Reshaping a minibinder for an anticodon-binding domain

The surface covered by this binder was a stretch of helices and loops on an aminoacyl-tRNA synthetase class I anticodon-binding domain-containing protein from a Candidatus Aminicenantes bacterium. The binder, 69 residues long, met it mainly with its first and second helices. All the structures and binding effects here were predicted by computer, not measured in a laboratory.

The target sequence: MLPYVREELKNSGLWVDEFENKQRKWFSRLVGLLKQRNRRITDFTPRARPFLSDDYPMEEEAVSKYLKDERLKLLLPKLIQDFSECGDFTAEKVETIIRKRAEKEGVKAALFIHALRVIVLGMKVSPGIFEVLELIGRRKTIKRVQAYFEMQ

The starting binder: SDEEENIRGFVEEVIEALEEYRDSLEEGVDEEKAREMLEINIKYVLEDYGPDDPELIRIARELVRRFLG

Backbone model:
């Protein structure tokens, strides 16, 4: 699998040699995470792109379904402020932060979870969102949320 | 209401997971592996909508029973 993934990413301009050395653990986690829901090996590169590049498509249906709730303009800035203030940006910490903010605001966590998935990945479906956010990282998560609202 | 919309969204995503399971079988995926993938998918849908919500868990079980029966 890895040799095939390497060649696919090279052909798409997404491969860096650090995936086999300095970033091997991170890349191995990404491969394992995405493998859970891949039915074909050729599905890997489109699903991996948001982790490897800031240039990724935003599915129009996903945006229409999950990013048009008027509450997001007020609430997502509060959530990313929480992200900026937390210690480690781990899946467990991220989950706790999201659920606590949702509870405080009297909304379902799904409101945040779906919005974050679409903003950060451009798609409606992913493996566990909290692990996705950990692999994407704090800086990129915050920047992608901010960039989305600047484009509005 | 938020509760009604949450339940509707949950139902939609569980049904989508069940359709993906059916499609996998039609593509020749081993039944045991397809079932494992379905369980993983429903777990993630529950985590998105309310992992410890007994009503959602009951709804998921009923949807699985009706879709696969």
């Amino acid at each position: 699998m890895l040799p095939y993934v390497r060649e696919e990413l090279k052909n798409s301009g997404l491969w860096v040699d650090e995936f086999e050395n300095k970033q091997r653990k991170w890349f191995s986690r990404l491969v394992g995470l995405l493998k859970q829901r891949n039915r074909r090996i050729t599905d890997f590169t489109p699903r991996a792109r948001p982790f490897l590049s800031d240039d990724y498509p935003m599915e129009e249906e996903a945006v229409s379904k999950y990013l048009k709730d008027e509450r997001l303009k007020l609430l997502l800035p509060k959530l990313i402020q929480d992200f900026s203030e937390c210690g480690d940006f781990t899946a467990e910490k991220v989950e706790t932060i999201i659920r606590k903010r949702a509870e405080k605001e009297g909304v379902k966590a799904a409101l945040f979870i779906h919005a974050l998935r679409v903003i950060v990945l451009g798609m409606k479906v992913s493996p566990g969102i909290f692990e996705v956010l950990e692999l994407i990282g704090r800086r990129k998560t915050i920047k992608r949320v901010q960039a989305y609202f600047e484009m509005q | 209401s938020d509760e009604e919309e949450n339940i509707r969204g949950f139902v939609e995503e569980v049904i989508e997971a069940l359709e993906e399971y059916r499609d996998s079988l039609e593509e020749g995926v081993d039944e045991e592996k397809a079932r494992e993938m379905l369980e993983i998918n429903i777990k993630y849908v529950l985590e998105d909508y309310g992992p410890d919500d007994p009503e959602l868990i009951r709804i998921a079980r009923e949807l699985v029973r009706r879709f696969l029966g």

Each variant was compared with the parent, the best design up to that point. Replacements always refer to the binder.

The first variant was E3K+E27D. In the first helix, E3 had formed a salt bridge with target K108, and E27 with target R39. Carrying these replacements, the binder was predicted to be weaker than the parent. D27 kept its bridge, but K3 only grazed K108, so the charge reversal was the likelier cost.

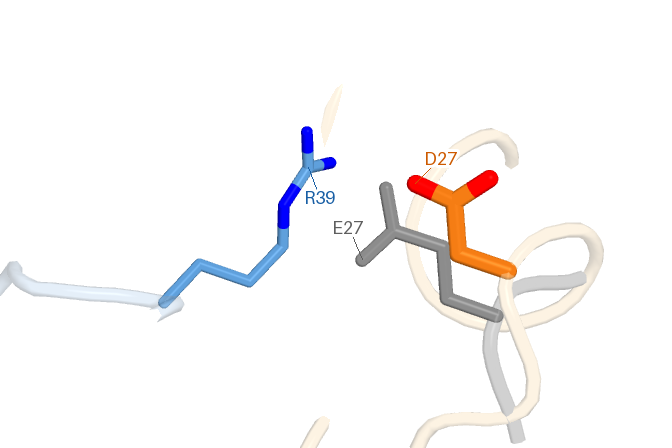
E27D beside target R39, with the old side chain gray, the new one orange and target residues blue. Dashes in these pictures mark polar contacts in a single prediction; the text goes by what most predictions agree on, which may be fewer bonds.

D2K+E3D changed the acids that paired with target R71 and K108, respectively. Against the target, this form performed worse than the parent in the prediction. D3 still reached K108, while K2 gave up R71 for a hydrogen bond to the target's G106 backbone, probably a poor exchange.

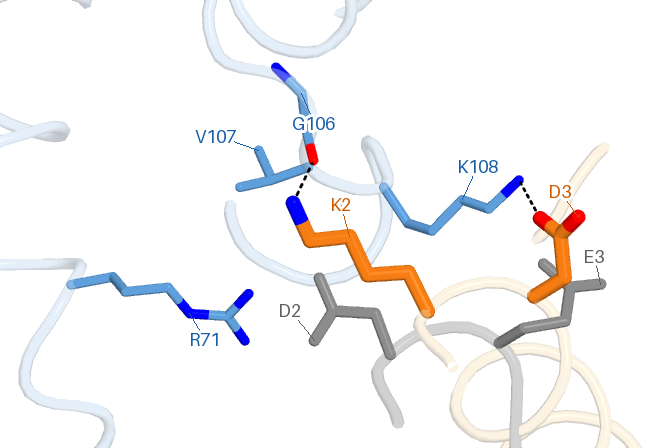
D2K+E3D with target R71, G106, V107 and K108.

K33R+N41A moved to the second helix, where K33 had no stable contact and N41 lay against target R37 and hydrogen-bonded to it. The binder bearing this pair was predicted to outperform the parent, and took its place. R33 hydrogen-bonded to the target's K35 backbone, while A41 only brushed R37. Arginine's longer reach may have helped, though neither replacement was tested alone.

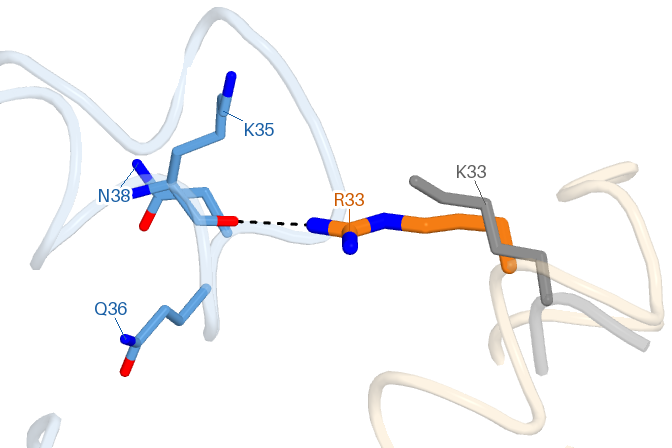
K33R near target K35, Q36 and N38.

Next came Y44D+E47R. Y44 had hydrogen-bonded to target Q36 and rested on R37, P127 and G128. E47 sat near the like-charged target E95, touched F130 and made a backbone hydrogen bond with R99. In the model, this variant looked like a worse binder than the parent. D44 paired with target R37, and R47 with target E95 and E131, but the ring's contacts vanished, as did several polar links from the first helix. New salt bridges apparently could not cover those losses.

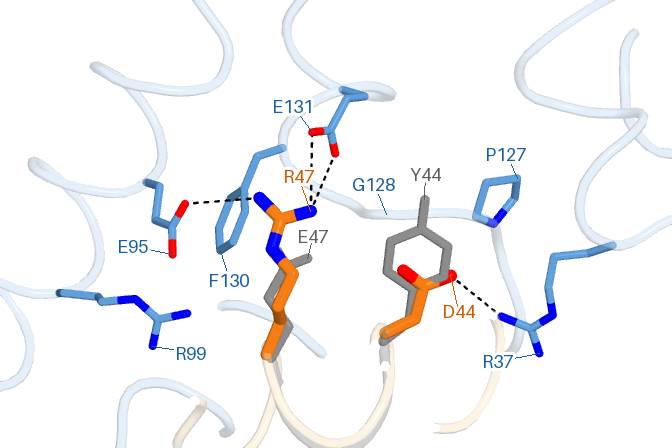
Y44D+E47R among target R37, E95, P127, F130 and E131.

E20W+Y49E replaced an acid paired with target R37 and a tyrosine that lay on target A110 and H114, hydrogen-bonding to the latter. Modelled with the target, the variant was seemingly a far weaker binder. No reliable arrangement emerged, so the cause was uncertain, although a salt bridge and an aromatic contact had been removed together.

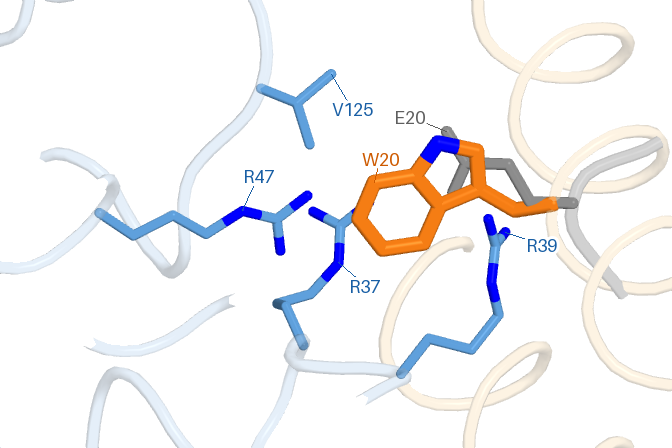
E20W laid onto the parent's pose, near target R37, R39 and V125.

In N6H+R33K+A41Q, the old residues had leaned on target K108, bonded to its K35 backbone and brushed its R37, respectively. The computed effect on binding was about neutral, and the parent stayed. H6 still lay on K108 and Q41 hydrogen-bonded to R37, but K33 lost its hold, and binder Y49 its bond to target H114. Gains and losses may have cancelled.

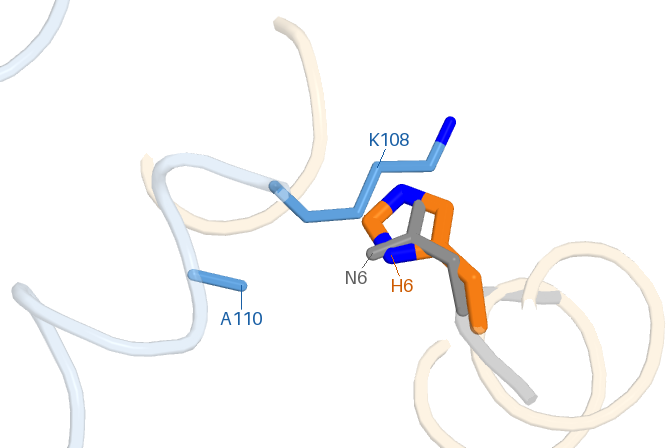
N6H beside target K108 and A110.

E16Q+V29E+R33L altered light contacts with target K65 and R39, along with the arginine bonded to the target's K35 backbone. With these replacements, the binder was expected to be weaker than the parent. Q16 and L33 made no lasting contact, E29 stayed marginal, and binder E20 lost its bridge to target R37. Leucine's side chain cannot donate a hydrogen bond, which may have contributed.

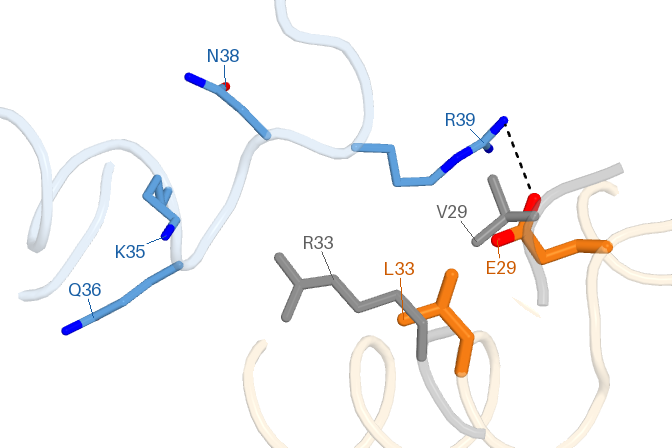
V29E+R33L near target K35, Q36, N38 and R39.

D2Y+E3Y+Y49H exchanged the acids facing target R71 and K108, and the tyrosine on target A110 and H114. This form performed worse than the parent in the calculation. Y2 settled against target R71 and V107, Y3 hardly reached K108, and H49 kept the hydrogen bond without the packing. Rings seemed poor substitutes for the acids, even though binder E16 gained a bridge to target K65.

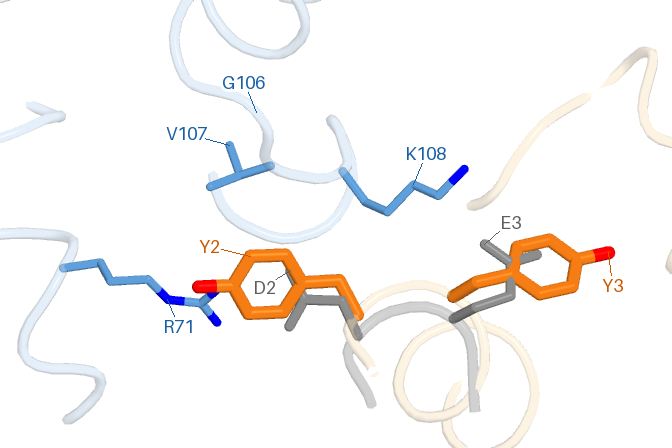
D2Y+E3Y with target R71, G106, V107 and K108.

E3V+E47D+D48E involved E3's bridge to target K108, E47's contacts with target R99 and F130, and D48, which lay on target I113 and paired with R117. The binder bearing them was predicted to underperform the parent by a wide margin. It could not be placed with confidence, leaving the cause open. Even swaps that preserve charge alter reach, which may have mattered alongside the lost acid.

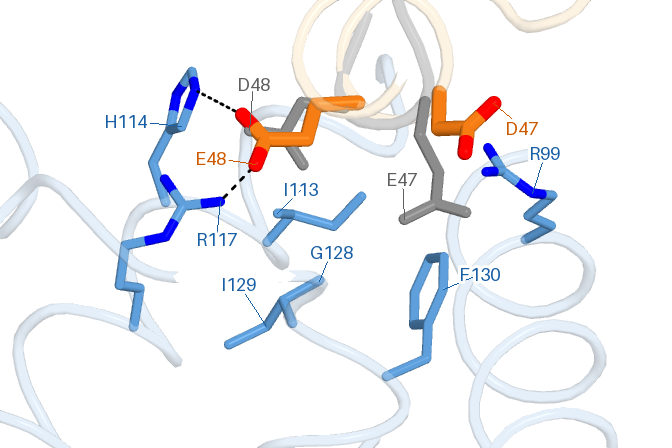
E47D+D48E near target R99, I113, R117 and F130.

D2E+N6H+E47R revisited the residues facing target R71, K108 and the E95 region, respectively. This variant looked like a better binder in the model and became the parent. E2 and H6 kept their predecessors' partners. R47 retained the contacts with target R99 and F130 and added a salt bridge to E131. Trading repulsion for attraction plausibly helped, though it was not isolated, and that cast suspicion on Y44D in the earlier pairing.

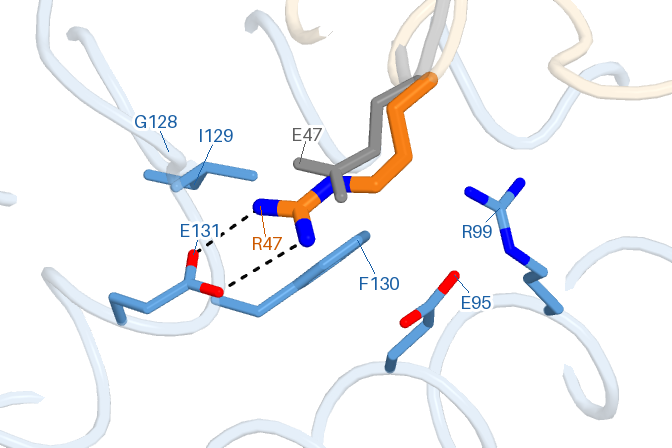
E47R among target E95, R99, F130 and E131.

In M37T+D48V, the methionine had rested on target R37 and R39, and the aspartate on target I113 while pairing with R117. Modelled in complex, the variant was seemingly weaker than the parent. T37 touched only R37, and V48 lay against target A110 and I113. Binder R47 gained a bridge to target E95, but leaving R117 without its acid probably cost more.

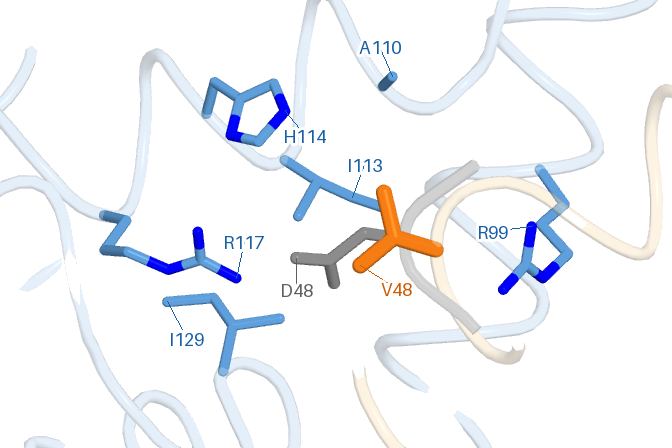
D48V near target A110, I113 and R117.

E12K+S24Y+P51D changed an acid paired with target K65, a serine grazing target R39 and a loop proline resting on target R99. The predicted harm to binding was large. Y24 lay along R39, but K12 put a positive charge beside K65, and D51 had no regular partner. Repulsion and lost proline packing were both plausible causes.

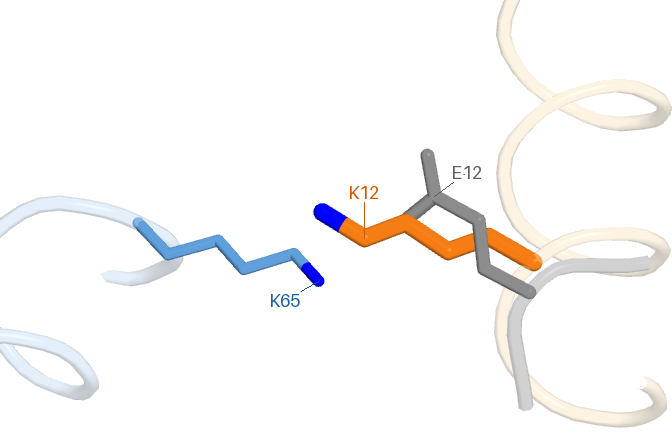
E12K beside target K65.

E2L+Y44H replaced the partner of target R71 and the tyrosine spanning target Q36, P127 and G128. Carrying these, the binder was computed to be weaker than the parent. L2 found no partner, and H44 held only G128, through packing and a backbone hydrogen bond. The smaller ring seemed unable to span the site, though the missing acid could also explain the result.

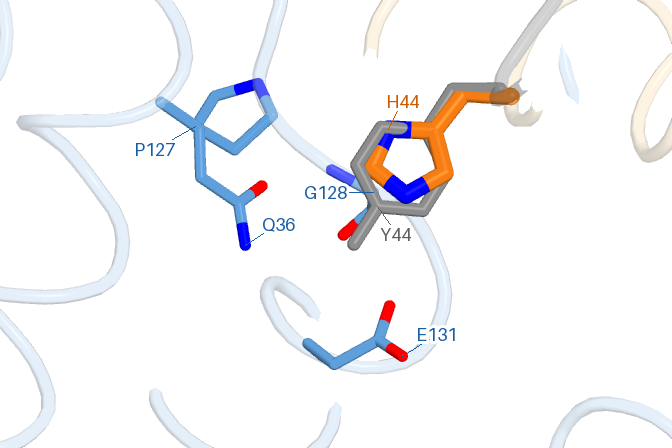
Y44H with target Q36, P127, G128 and E131.

M37V+I40N altered the methionine on target R37 and R39 and an isoleucine on target Q36. Against the target, this form was predicted to perform better, and it became the parent. V37 still touched R37, while N40 kept the packing and added a hydrogen bond to the Q36 backbone. Binder S24 now bonded to target R39, and binder R33 to the target's N38 backbone, although Y49 lost its bond to target H114. Together, the replacements apparently let this region fit more closely.

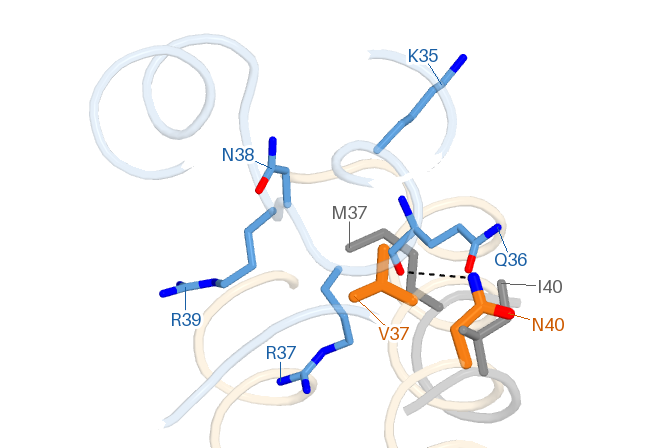
M37V+I40N along target K35, Q36, R37, N38 and R39.

E12K+E27R swapped the acid paired with target K65 and the one now bridging target R39 and R40. The binder bearing both fell far below the parent in the prediction, and no dependable complex emerged. Each replacement put a positive charge where a positive partner had been, so repulsion was a natural inference.

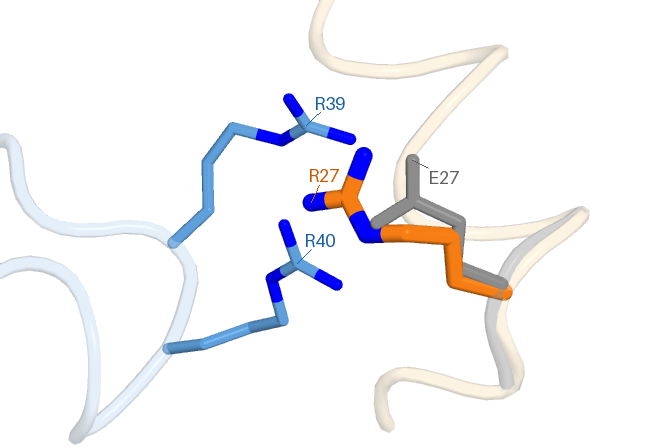
E27R laid onto the parent's pose, near target R39 and R40.

In E2T+E20R, E2 had paired with target R71, while E20 paired with target R37 and lay against R39. Computationally, the variant looked like a far worse binder than the parent. Its position on the target was unresolved, but removing both acids and bringing an arginine toward the target's arginines probably spoiled the charge match.

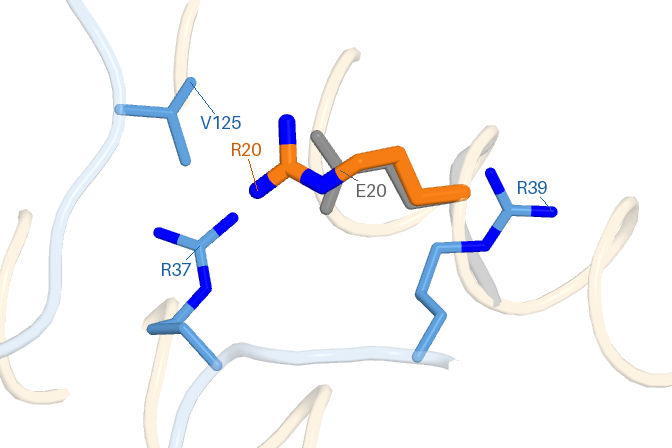
E20R laid onto the parent's pose, near target R37, R39 and V125.

E20F+N40Q changed that same partner of target R37, plus the asparagine bonded to the target's Q36 backbone. Modelled with the target, it was seemingly far weaker than the parent. F20 lay on target R37 and R39 with no salt bridge, and Q40 touched Q36 with no hydrogen bond. The recently gained bonds from binder S24 and R33 also disappeared. Packing alone apparently could not replace this polar network.

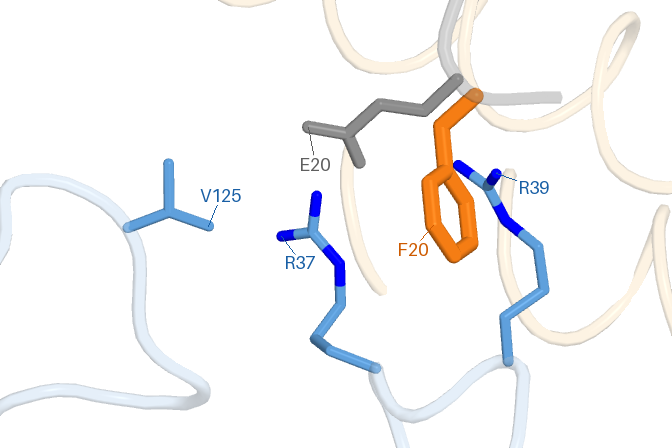
E20F with target R37, R39 and V125.

H6T+A41Y replaced residues resting on target K108 and R37, respectively. The calculation suggested that this hurt binding greatly. T6 scarcely met K108, Y41 still lay on R37, and binder Y44 no longer packed against target Q36. The bulky ring may have crowded the site, but these modest contact changes did not explain so large a drop.

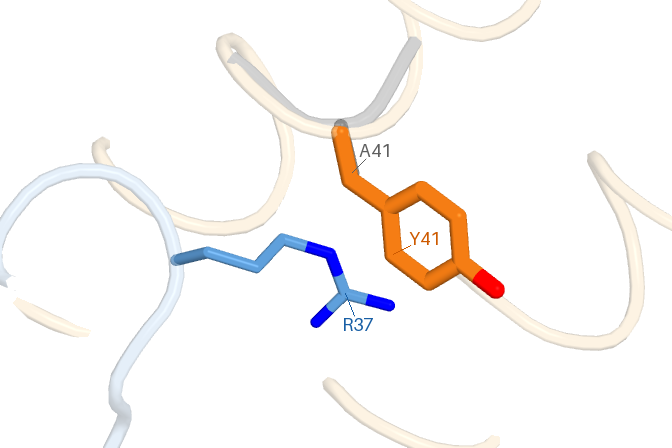
A41Y beside target R37.

The best design overall therefore carried D2E+N6H+K33R+M37V+I40N+N41A+E47R. It was predicted to bind far better than the starting design, with a confidently modelled interface.

Its sequence: SEEEEHIRGFVEEVIEALEEYRDSLEEGVDEERAREVLENAIKYVLRDYGPDDPELIRIARELVRRFLG

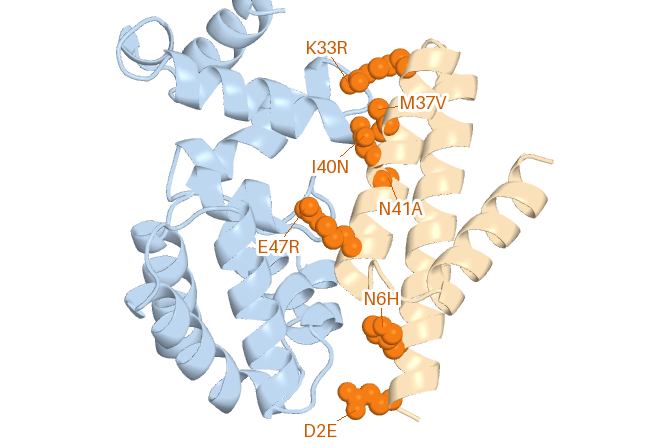
The final complex, with the target pale blue, the binder pale orange and side chains that differ from the start as orange spheres.

So what did this target want? Since replacements always came in groups, the lessons were inferences. Above all, the predictions favored acids facing its positive residues: binder positions 2, 3, 12, 20, 27 and 48 opposite target R71, K108, K65, R37, R39 with R40, and R117, respectively. Binder position 47 was the exception, where arginine suited the patch around target E95 and E131.

Along the target's K35 to N38 stretch, the predictions favored hydrogen-bond donors that reached the backbone, binder R33 and N40, with compact V37 and A41 against target R37. They also favored keeping binder Y44 across target Q36, P127 and G128, binder Y49 and E13 at target H114, and binder P51 on target R99. The things to avoid were positive charges facing the target's lysines and arginines, rings or hydrophobic side chains in place of paired acids, loss of either interface tyrosine, and possibly a large ring at binder position 41.